# Designing a nanobody against a LuxR-related regulator

The target is a LuxR C-terminal-related transcriptional regulator from Actinomycetes, possibly one domain of it. Its site poses a mixed chemical problem: leucines and a methionine lie among glutamines, arginines and aspartates, across helices and loops. A binder has to cover greasy surface without stranding polar groups away from water. All structures and binding outcomes here are computer predictions, not measurements.

Target sequence: MLDALLSNIRKPPSALLDNLSAQDLQLWTLLATGMETGDIAHRMLVSERTAKRMVAALLHKLGVSNRIAAAALAGRYRLLDDVAEPGRIS

Starting nanobody: QVQLQESGGGSVQAGGSLKLSCAASGRTLSDLRIGWFRQAPGQDREFVATITEDGNTDYADSVKGRFTISRDNAKNTGYLQMNSLKPEDTAVYYCAALVIGGRGSHFPKLYWGQGTQVTVSS

Folding the sequences together gives this model.
């Protein structure tokens, strides 16, 4: 399982990409780095209530049931390879 | 990169009004989400308001109906109109900007101003 994910460099399906906004991709990246919802709200400049709604909507669009699955999917598609790491200070 | 400069802070009596400005440089405002946060001594930074590049707004319950966030893309500036001010609104107010969309990176790039003091006396 993990070996297949790491060895299989794939682009996301075009139908999935067509359904994702720039905000969706940014949110997905934050989830994939393990950021909690309160910190996501701060980073995305929204209320915590809005952040919760955004996360739920993203999980639905990705067809996954939880943030761990969303993070795994991000790794499969190598979305984090493009991220400039902000450092460990948050 | 983006530099943010707040202005318009100061002291007013309860019931008064102030208008905060956040001038951005280094990038056009058209692809930025603008937000305001505030921090009172000994407390965590609290969300106040946000406005997207498309003009959609969101407010903290504590300020809804009293504060209005806006933007003027031609002047590269965001604003926070604060009416019916209460002593509880006393805080350092921070402007923040989030880059929405960008080449080669999906990680959100967040920029902060230095803060401006708002003091509301009873």
């Amino acid at each position: 399982m993990l070996d297949a994910l790491l060895s299989n460099i794939r682009k996301p399906p075009s139908a999935l990409l067509d359904n994702l906004s720039a905000q969706d991709l940014q949110l997905w990246t934050l989830l994939a780095t393990g950021m909690e919802t309160g910190d996501i709200a701060h980073r995305m400049l929204v209320s915590e209530r809005t952040a919760k709604r955004m996360v739920a909507a993203l999980l639905h669009k990705l067809g996954v049931s939880n943030r761990i699955a969303a993070a795994a999917l991000a790794g499969r598609y190598r979305l984090l390879d493009d991220v400039a790491e902000p450092g460990r200070i948050s | 990169q983006v530099q943010l400069q707040e202005s318009g802070g100061g002291s007013v009596q309860a019931g008064g009004s102030l208008k905060l400005s956040c001038a951005a440089s280094g990038r056009t405002l058209s692809d930025l989400r603008i937000g305001w946060f505030r921090q009172a001594p000994g407390q965590d930074r609290e969300f106040v308001a946000t406005i997207t590049e498309d003009g959609n707004t969101d407010y903290a319950d504590s300020v809804k109906g009293r504060f209005t966030i806006s933007r003027d893309n031609a002047k590269n500036t965001g604003y926070l109109q604060m009416n019916s001010l209460k002593p509880e609104d006393t805080a350092v107010y921070y402007c923040a900007a989030l880059v929405i969309g960008g080449r080669g990176s999906h990680f959100p790039k967040l920029y902060w101003g230095q803060g401006t003091q708002v003091t509301v006396s009873s």

Numbering is sequential along each chain, with no antibody scheme. Initially, the binder's framework residues F37 and F47 cover the target's H42 and L45–S47, while its CDR3 loop reaches across the target's L25–L30 and R43–L45. Each round makes replacements in the working design, the best binder so far, and is judged against it.

1. Predicted binding after F107W/P108H/L110F: up, down or flat? Sharply down. In the starting binder, F107 lies against the target's T29, L30, R43, V83 and P86, P108 against Q26, L30, R43 and M44, and L110 against R43 and L45. The variant cannot be placed reliably. Three larger rings may crowd this patch, and losing proline may loosen the loop.

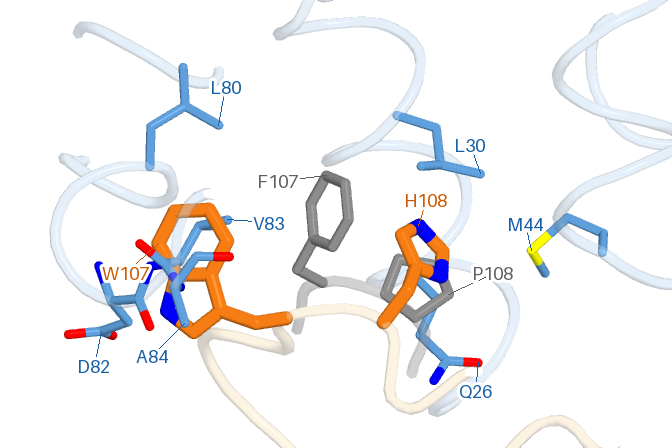
F107W and P108H, overlaid on the earlier pose near target Q26, L30, M44 and V83, with old side chains gray, new ones orange and target residues blue. Only one of the repeated predictions is pictured each time, with dashes for its possible hydrogen bonds; the description keeps to bonds found in a majority of the models.

2. Does F107R/L110D bring stronger predicted binding than the working design? Yes, and this becomes the working design. The binder's D110 stays against the target's R43 and adds a salt bridge that leucine could not make. R107 gives up phenylalanine's broad contact and only grazes the target's Q26, T29 and T33. The backbone of binder R45 also gains a hydrogen bond to target H42. Charge pairing is a plausible cause, though neither replacement is tested alone.

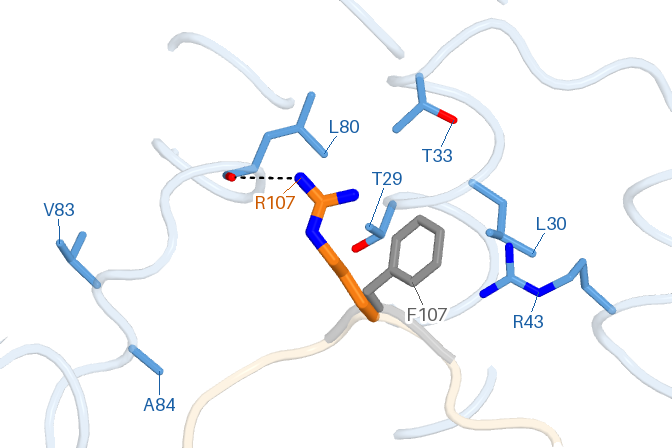
F107R near target T29, L30, T33, R43 and L80.

3. What happens to predicted binding when the binder carries R33Q/G102I/H106Y? It improves, and all three are carried forward. In CDR3, I102 meets the target's A22 and V83, where glycine had no lasting contact. Y106 keeps histidine's contacts with target L25 and L79 and adds V83. In CDR1, Q33 trades arginine's hydrogen bonds to target Q23 and the M44 backbone for one to the L45 backbone. Fuller coverage of nonpolar surface may explain the gain.

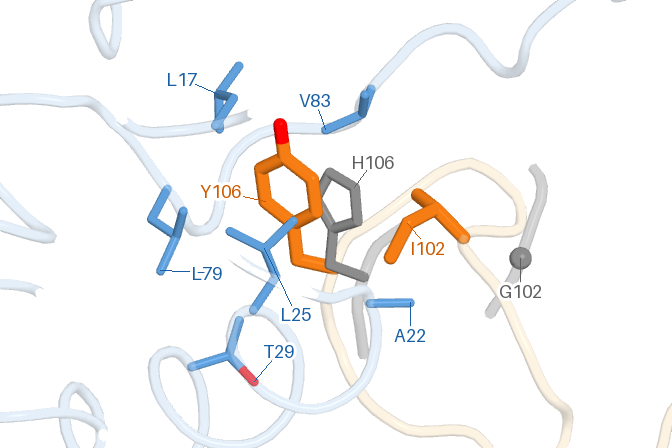
H106Y and G102I near target A22, L25, L79 and V83.

4. Is the binder expected to bind better or worse with I102L/R103S/Y106L? Much worse. Both new leucines still reach the target, L102 at A22 and L25 and L106 at L25, T29 and L79, but neither retains V83. Binder position 103 has no stable contact before or after. Shape therefore seems to matter here as well as hydrophobicity.

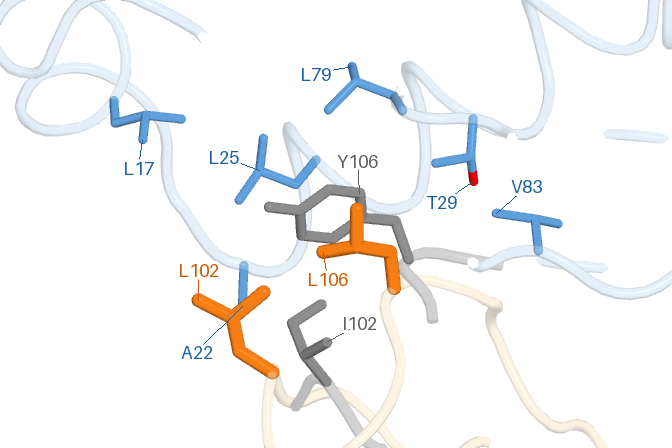
Y106L and I102L near target A22, L25, T29, L79 and V83.

5. Which way does predicted binding move after A96S/Y106D/D110S? Far down, with no dependable model of the complex. The binder's A96 touches target L45, and Y106 covers target L25, L79 and V83, so polar groups now replace residues that face greasy surface. Serine at 110 also cannot form the salt bridge to target R43. Any of these could contribute.

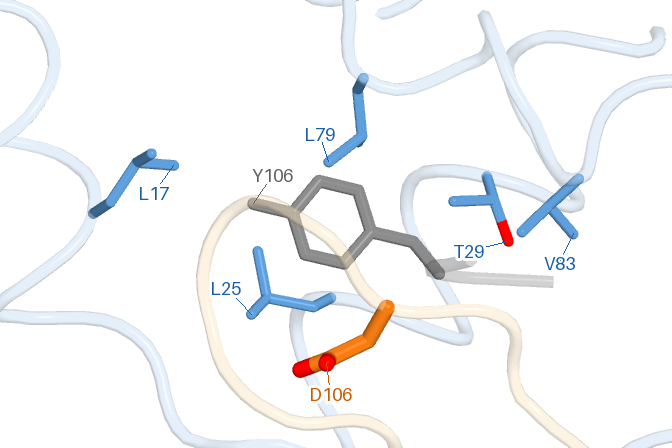
Y106D near target L25, T29, L79 and V83.

6. Does A96M/L98Q/G104Y strengthen predicted binding? No, it weakens greatly, and the variant's position is uncertain. The binder's A96 and L98 both meet target L45, with L98 also against M44. Methionine may need too much room, and glutamine is a polar partner for those side chains. Tyrosine at 104 could distort the loop where glycine makes a backbone-to-backbone hydrogen bond with target V83.

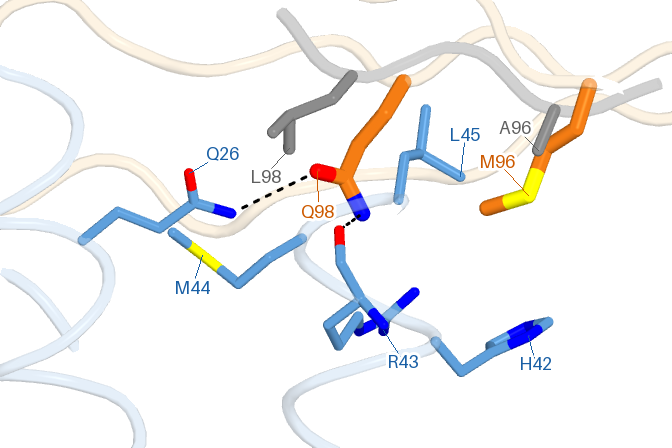
L98Q and A96M near target R43, M44 and L45.

7. What becomes of predicted binding with L98F/Y106K/R107Y? It deteriorates badly, and no trustworthy pose emerges. In the working design, R107 now rests against the target's T29 and L80 and hydrogen-bonds to the L80 backbone, an arrangement tyrosine may not reproduce. Lysine at 106 would bring charge toward target L25 and L79, while phenylalanine at 98 may fit poorly against M44 and L45.

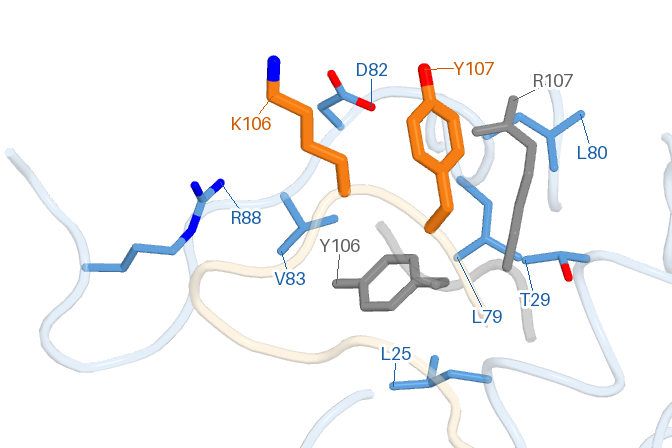
R107Y and Y106K, overlaid on the earlier pose near target L25, T29, L79 and L80.

8. Does T50V/P108W/D110Q leave predicted binding better or worse? Far worse, and the complex cannot be modelled with confidence. The binder's T50, in CDR2, hydrogen-bonds to the target's L45 backbone, and valine lacks its hydroxyl. Tryptophan replaces a compact proline nestled among target Q26, L30 and M44. Glutamine removes the charge that pairs with target R43.

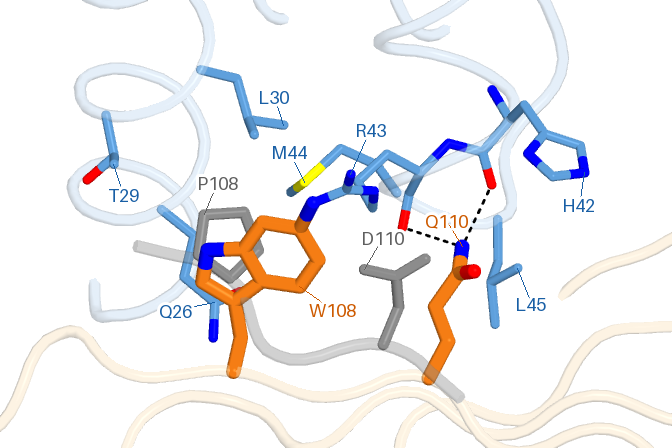
P108W and D110Q near target Q26, L30, R43 and M44.

9. Modelled binding after S105I/R107G: up, down or flat? Steeply down, with no reliable placement. The binder's S105 only skims target D82 and V83, so it has little direct contact to lose. Glycine at 107 removes the whole side chain that meets target T29 and L80, and may make the loop too flexible. Isoleucine's added bulk could also play a part.

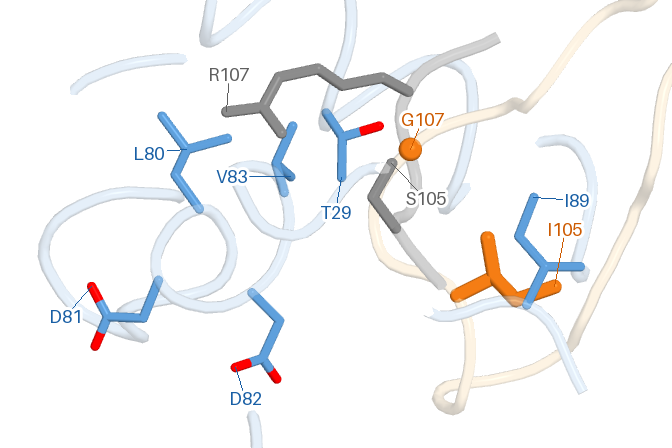
R107G and S105I near target T29, L80, D82 and V83.

10. Is Q33Y/I102F predicted to bind more strongly than the working design? No, much more weakly. The binder's Y33 touches and hydrogen-bonds to target Q23, giving up glutamine's bond to the L45 backbone. F102 finds no lasting contact where isoleucine met target A22 and V83, and D110 loses its close fit against target R43. A larger side chain need not cover more of the target.

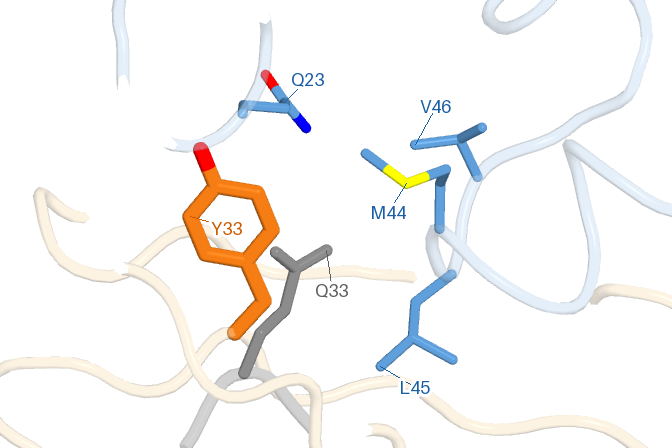
Q33Y near target Q23, M44, L45 and V46.

11. What happens to computed binding when the binder carries I34W/Y106V/P108L? It falls a long way. V106 reaches only target T29, leaving tyrosine's partners L25, L79 and V83. L108 keeps target Q26 and L30 but loses M44 and the backbone hydrogen bond to R43. W34, like isoleucine, just brushes target L45. The binder's I102 and D110 also lose contacts, suggesting that the loop shifts.

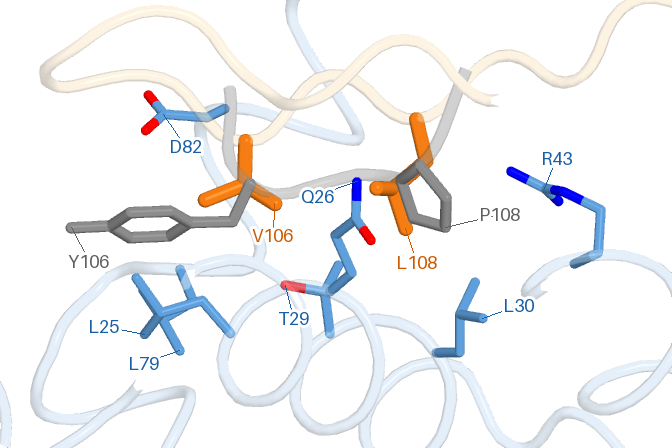
Y106V and P108L near target L25, Q26, T29, L30, R43 and L79.

12. Is predicted binding better or worse with V99T/I102F/D110L? Much worse, and the pose is unresolved. The binder's V99 bonds to target Q26 through its backbone, which threonine could in principle preserve. Likelier causes are the mismatch of phenylalanine at 102, beside target A22 and V83, and the return to leucine at 110, which removes the salt bridge to target R43.

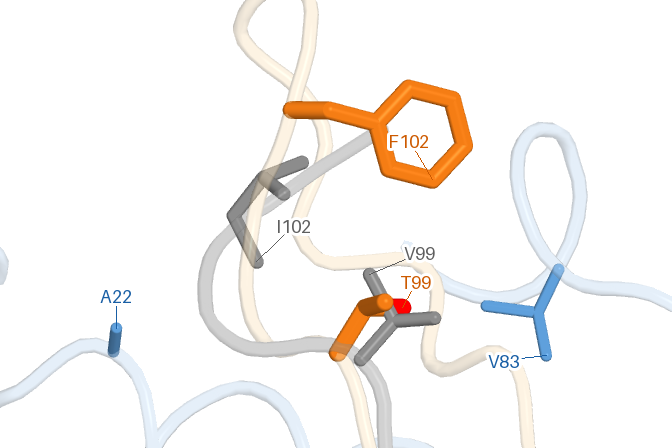
I102F and V99T near target A22 and V83.

13. Where does predicted binding go after I102V/S105N? Down, though less than in the earlier losses. Valine is just one carbon smaller than isoleucine, yet it holds neither target A22 nor V83. The binder's N105 only grazes target D82, and its Y106 gains target Q26 but loses L79. The shorter side chain at 102 may leave the loop less well anchored.

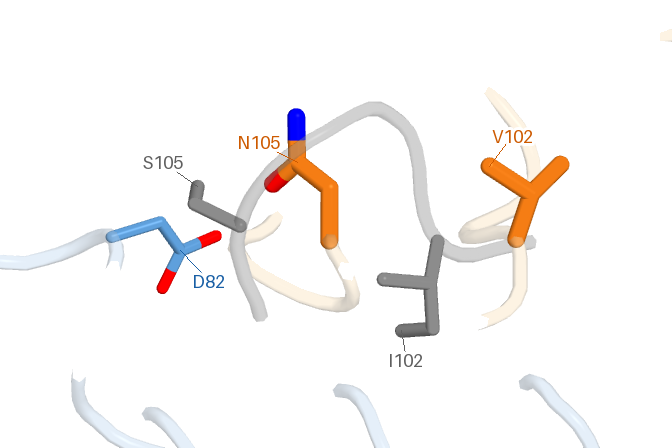
I102V and S105N near target D82, with the old binder overlaid on the new pose.

14. Does G35K/L98S/Y106R produce stronger modelled binding? No, it is far weaker, with no convincing pose. Lysine puts a long, charged chain where the binder's G35 lies at the edge of target L45. Serine removes most of the side chain that meets target M44 and L45, and arginine brings charge toward target L25 and L79. All three seem ill suited to nonpolar neighbours.

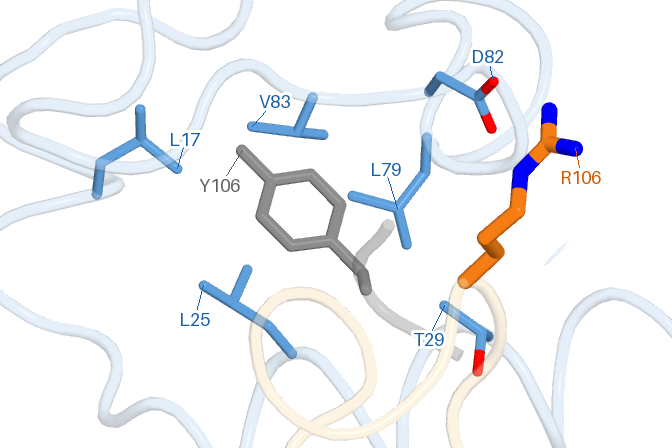
Y106R, overlaid on the earlier pose near target L25, L79, D82 and V83.

15. What becomes of predicted binding with T28S/G101D/K109R? It improves, and this is the new working design. None of the new side chains makes lasting contact with the target, and of the old residues only G101 came near, at target A22 and Q26. The binder's I102 gains contact with target Q26. A change in loop shape is possible, but the contacts do not really explain this result.

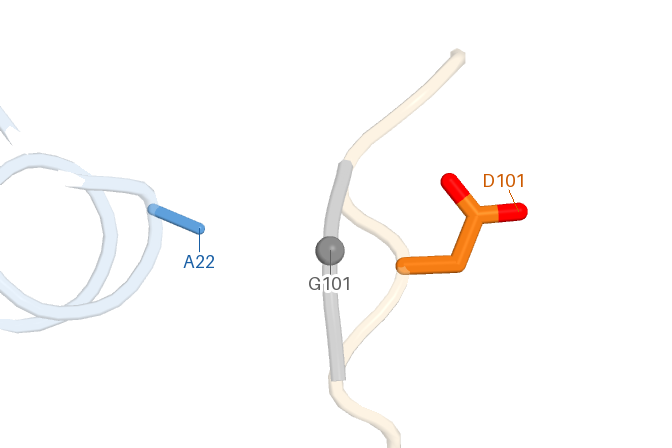
G101D near target A22.

16. Is the binder expected to bind better or worse with G35W/I102T? Far worse, and it cannot be positioned reliably. The binder's I102 now lies against target A22, L25 and Q26, and threonine offers a smaller, more polar surface. Tryptophan at 35 adds a large ring close to target L45, where there may be no room.

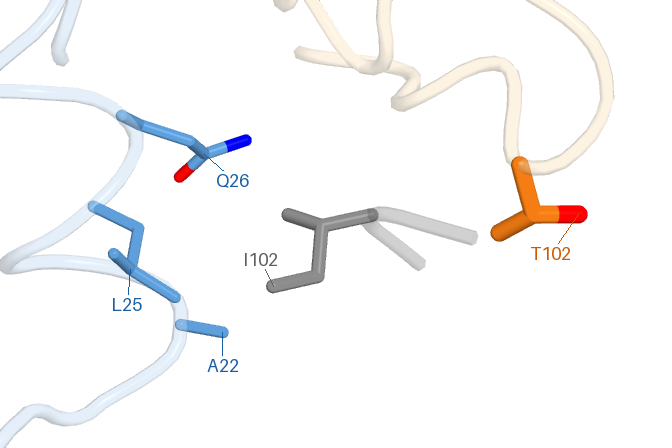
I102T, overlaid on the earlier pose near target A22, L25 and Q26.

17. Predicted binding after L98Y/I100L: up, down or flat? Sharply down, with the pose left uncertain. The binder's I100 only skirts target A22 and Q26, whereas L98 sits directly against M44 and L45. A rigid ring with a hydroxyl at 98 is the more obvious suspect, but the two replacements are not separated.

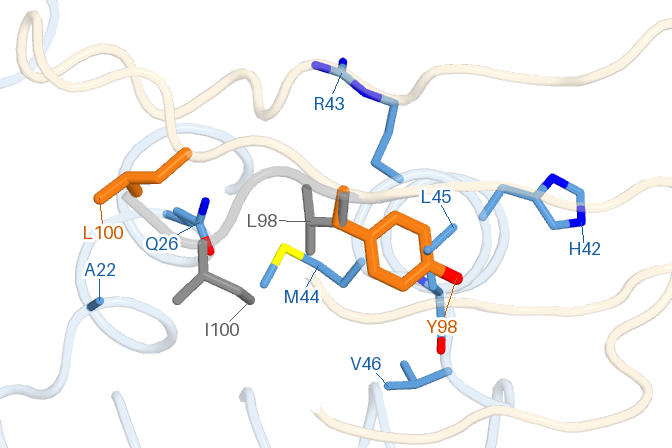
L98Y and I100L, overlaid on the earlier pose near target A22, Q26, M44 and L45.

18. Does I100L/Y106H/D110T bring stronger predicted binding? No, binding weakens greatly. The binder's L100 gains contact with target Q23 and Q26, but H106 leaves L25 and L79 and merely grazes Q26. T110 touches target L45 and trades the R43 salt bridge for a hydrogen bond to that residue's backbone. The binder's V99 and R107 also lose their hydrogen bonds to target Q26 and L80. The new contacts apparently cannot offset these losses.

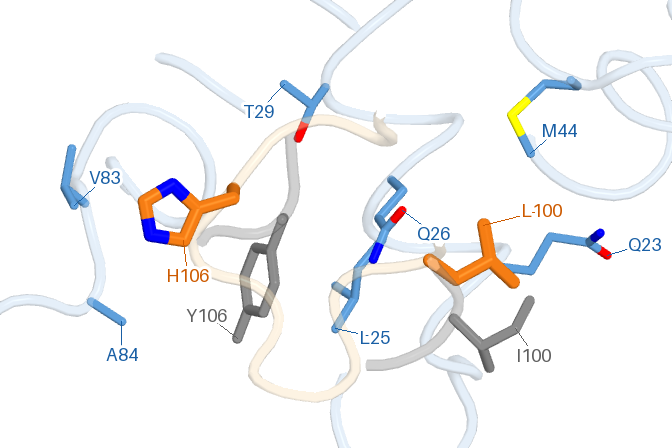
Y106H and I100L near target Q23, L25, Q26 and T29.

19. What happens to predicted binding when the binder carries A97F/R107L? It deteriorates severely, and no dependable pose is found. In the working design, R107 lies against target L80, hydrogen-bonds to its backbone and forms a salt bridge with D82. Leucine's side chain can make neither polar interaction. The binder's A97 has only marginal contact with target L45, and phenylalanine there may disturb the base of CDR3.

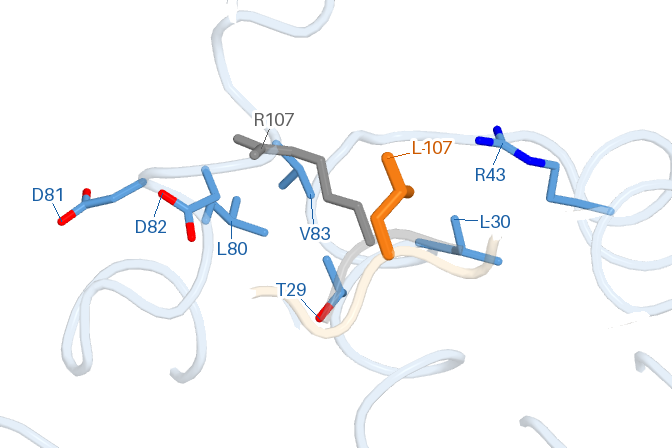
R107L near target T29, L80, D81 and D82.

The best design overall comes from round 15 and carries T28S/R33Q/G101D/G102I/H106Y/F107R/K109R/L110D. It is predicted to bind far better than the starting nanobody, with a confidently modelled interface.

Final sequence: QVQLQESGGGSVQAGGSLKLSCAASGRSLSDLQIGWFRQAPGQDREFVATITEDGNTDYADSVKGRFTISRDNAKNTGYLQMNSLKPEDTAVYYCAALVIDIRGSYRPRDYWGQGTQVTVSS

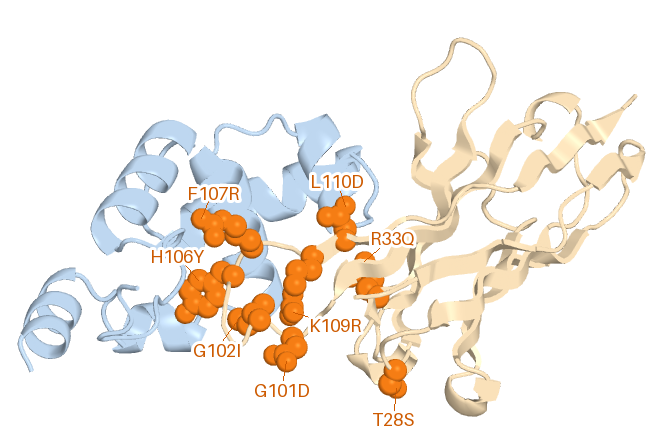
The whole final complex, with the target pale blue, the binder pale orange and side chains that differ from the start as orange spheres.

What does this target want from a binder? Every round combines replacements, so preferences at single positions remain inferences. The predictions favor a close enclosure of the target's L45 by binder F37, F47, A96, L98 and W112, with Q33 and T50 hydrogen-bonding to its backbone. In CDR3, they favor isoleucine at 102 against target A22, L25 and Q26, tyrosine at 106 against L25 and L79, and a compact proline at 108 among Q26, L30 and M44. They also favor opposite charges: binder D110 with target R43, R107 with D82, and the unchanged D61 with R49.

The predictions argue against bulk at binder positions 35, 96, 97 and 108, rings or polar groups at 98, charge at 106, and the loss of either charge at 107 or 110. Even close substitutes for I102 appear only in designs with weaker predicted binding, so the nonpolar positions seem to need a matching shape as well as a greasy side chain.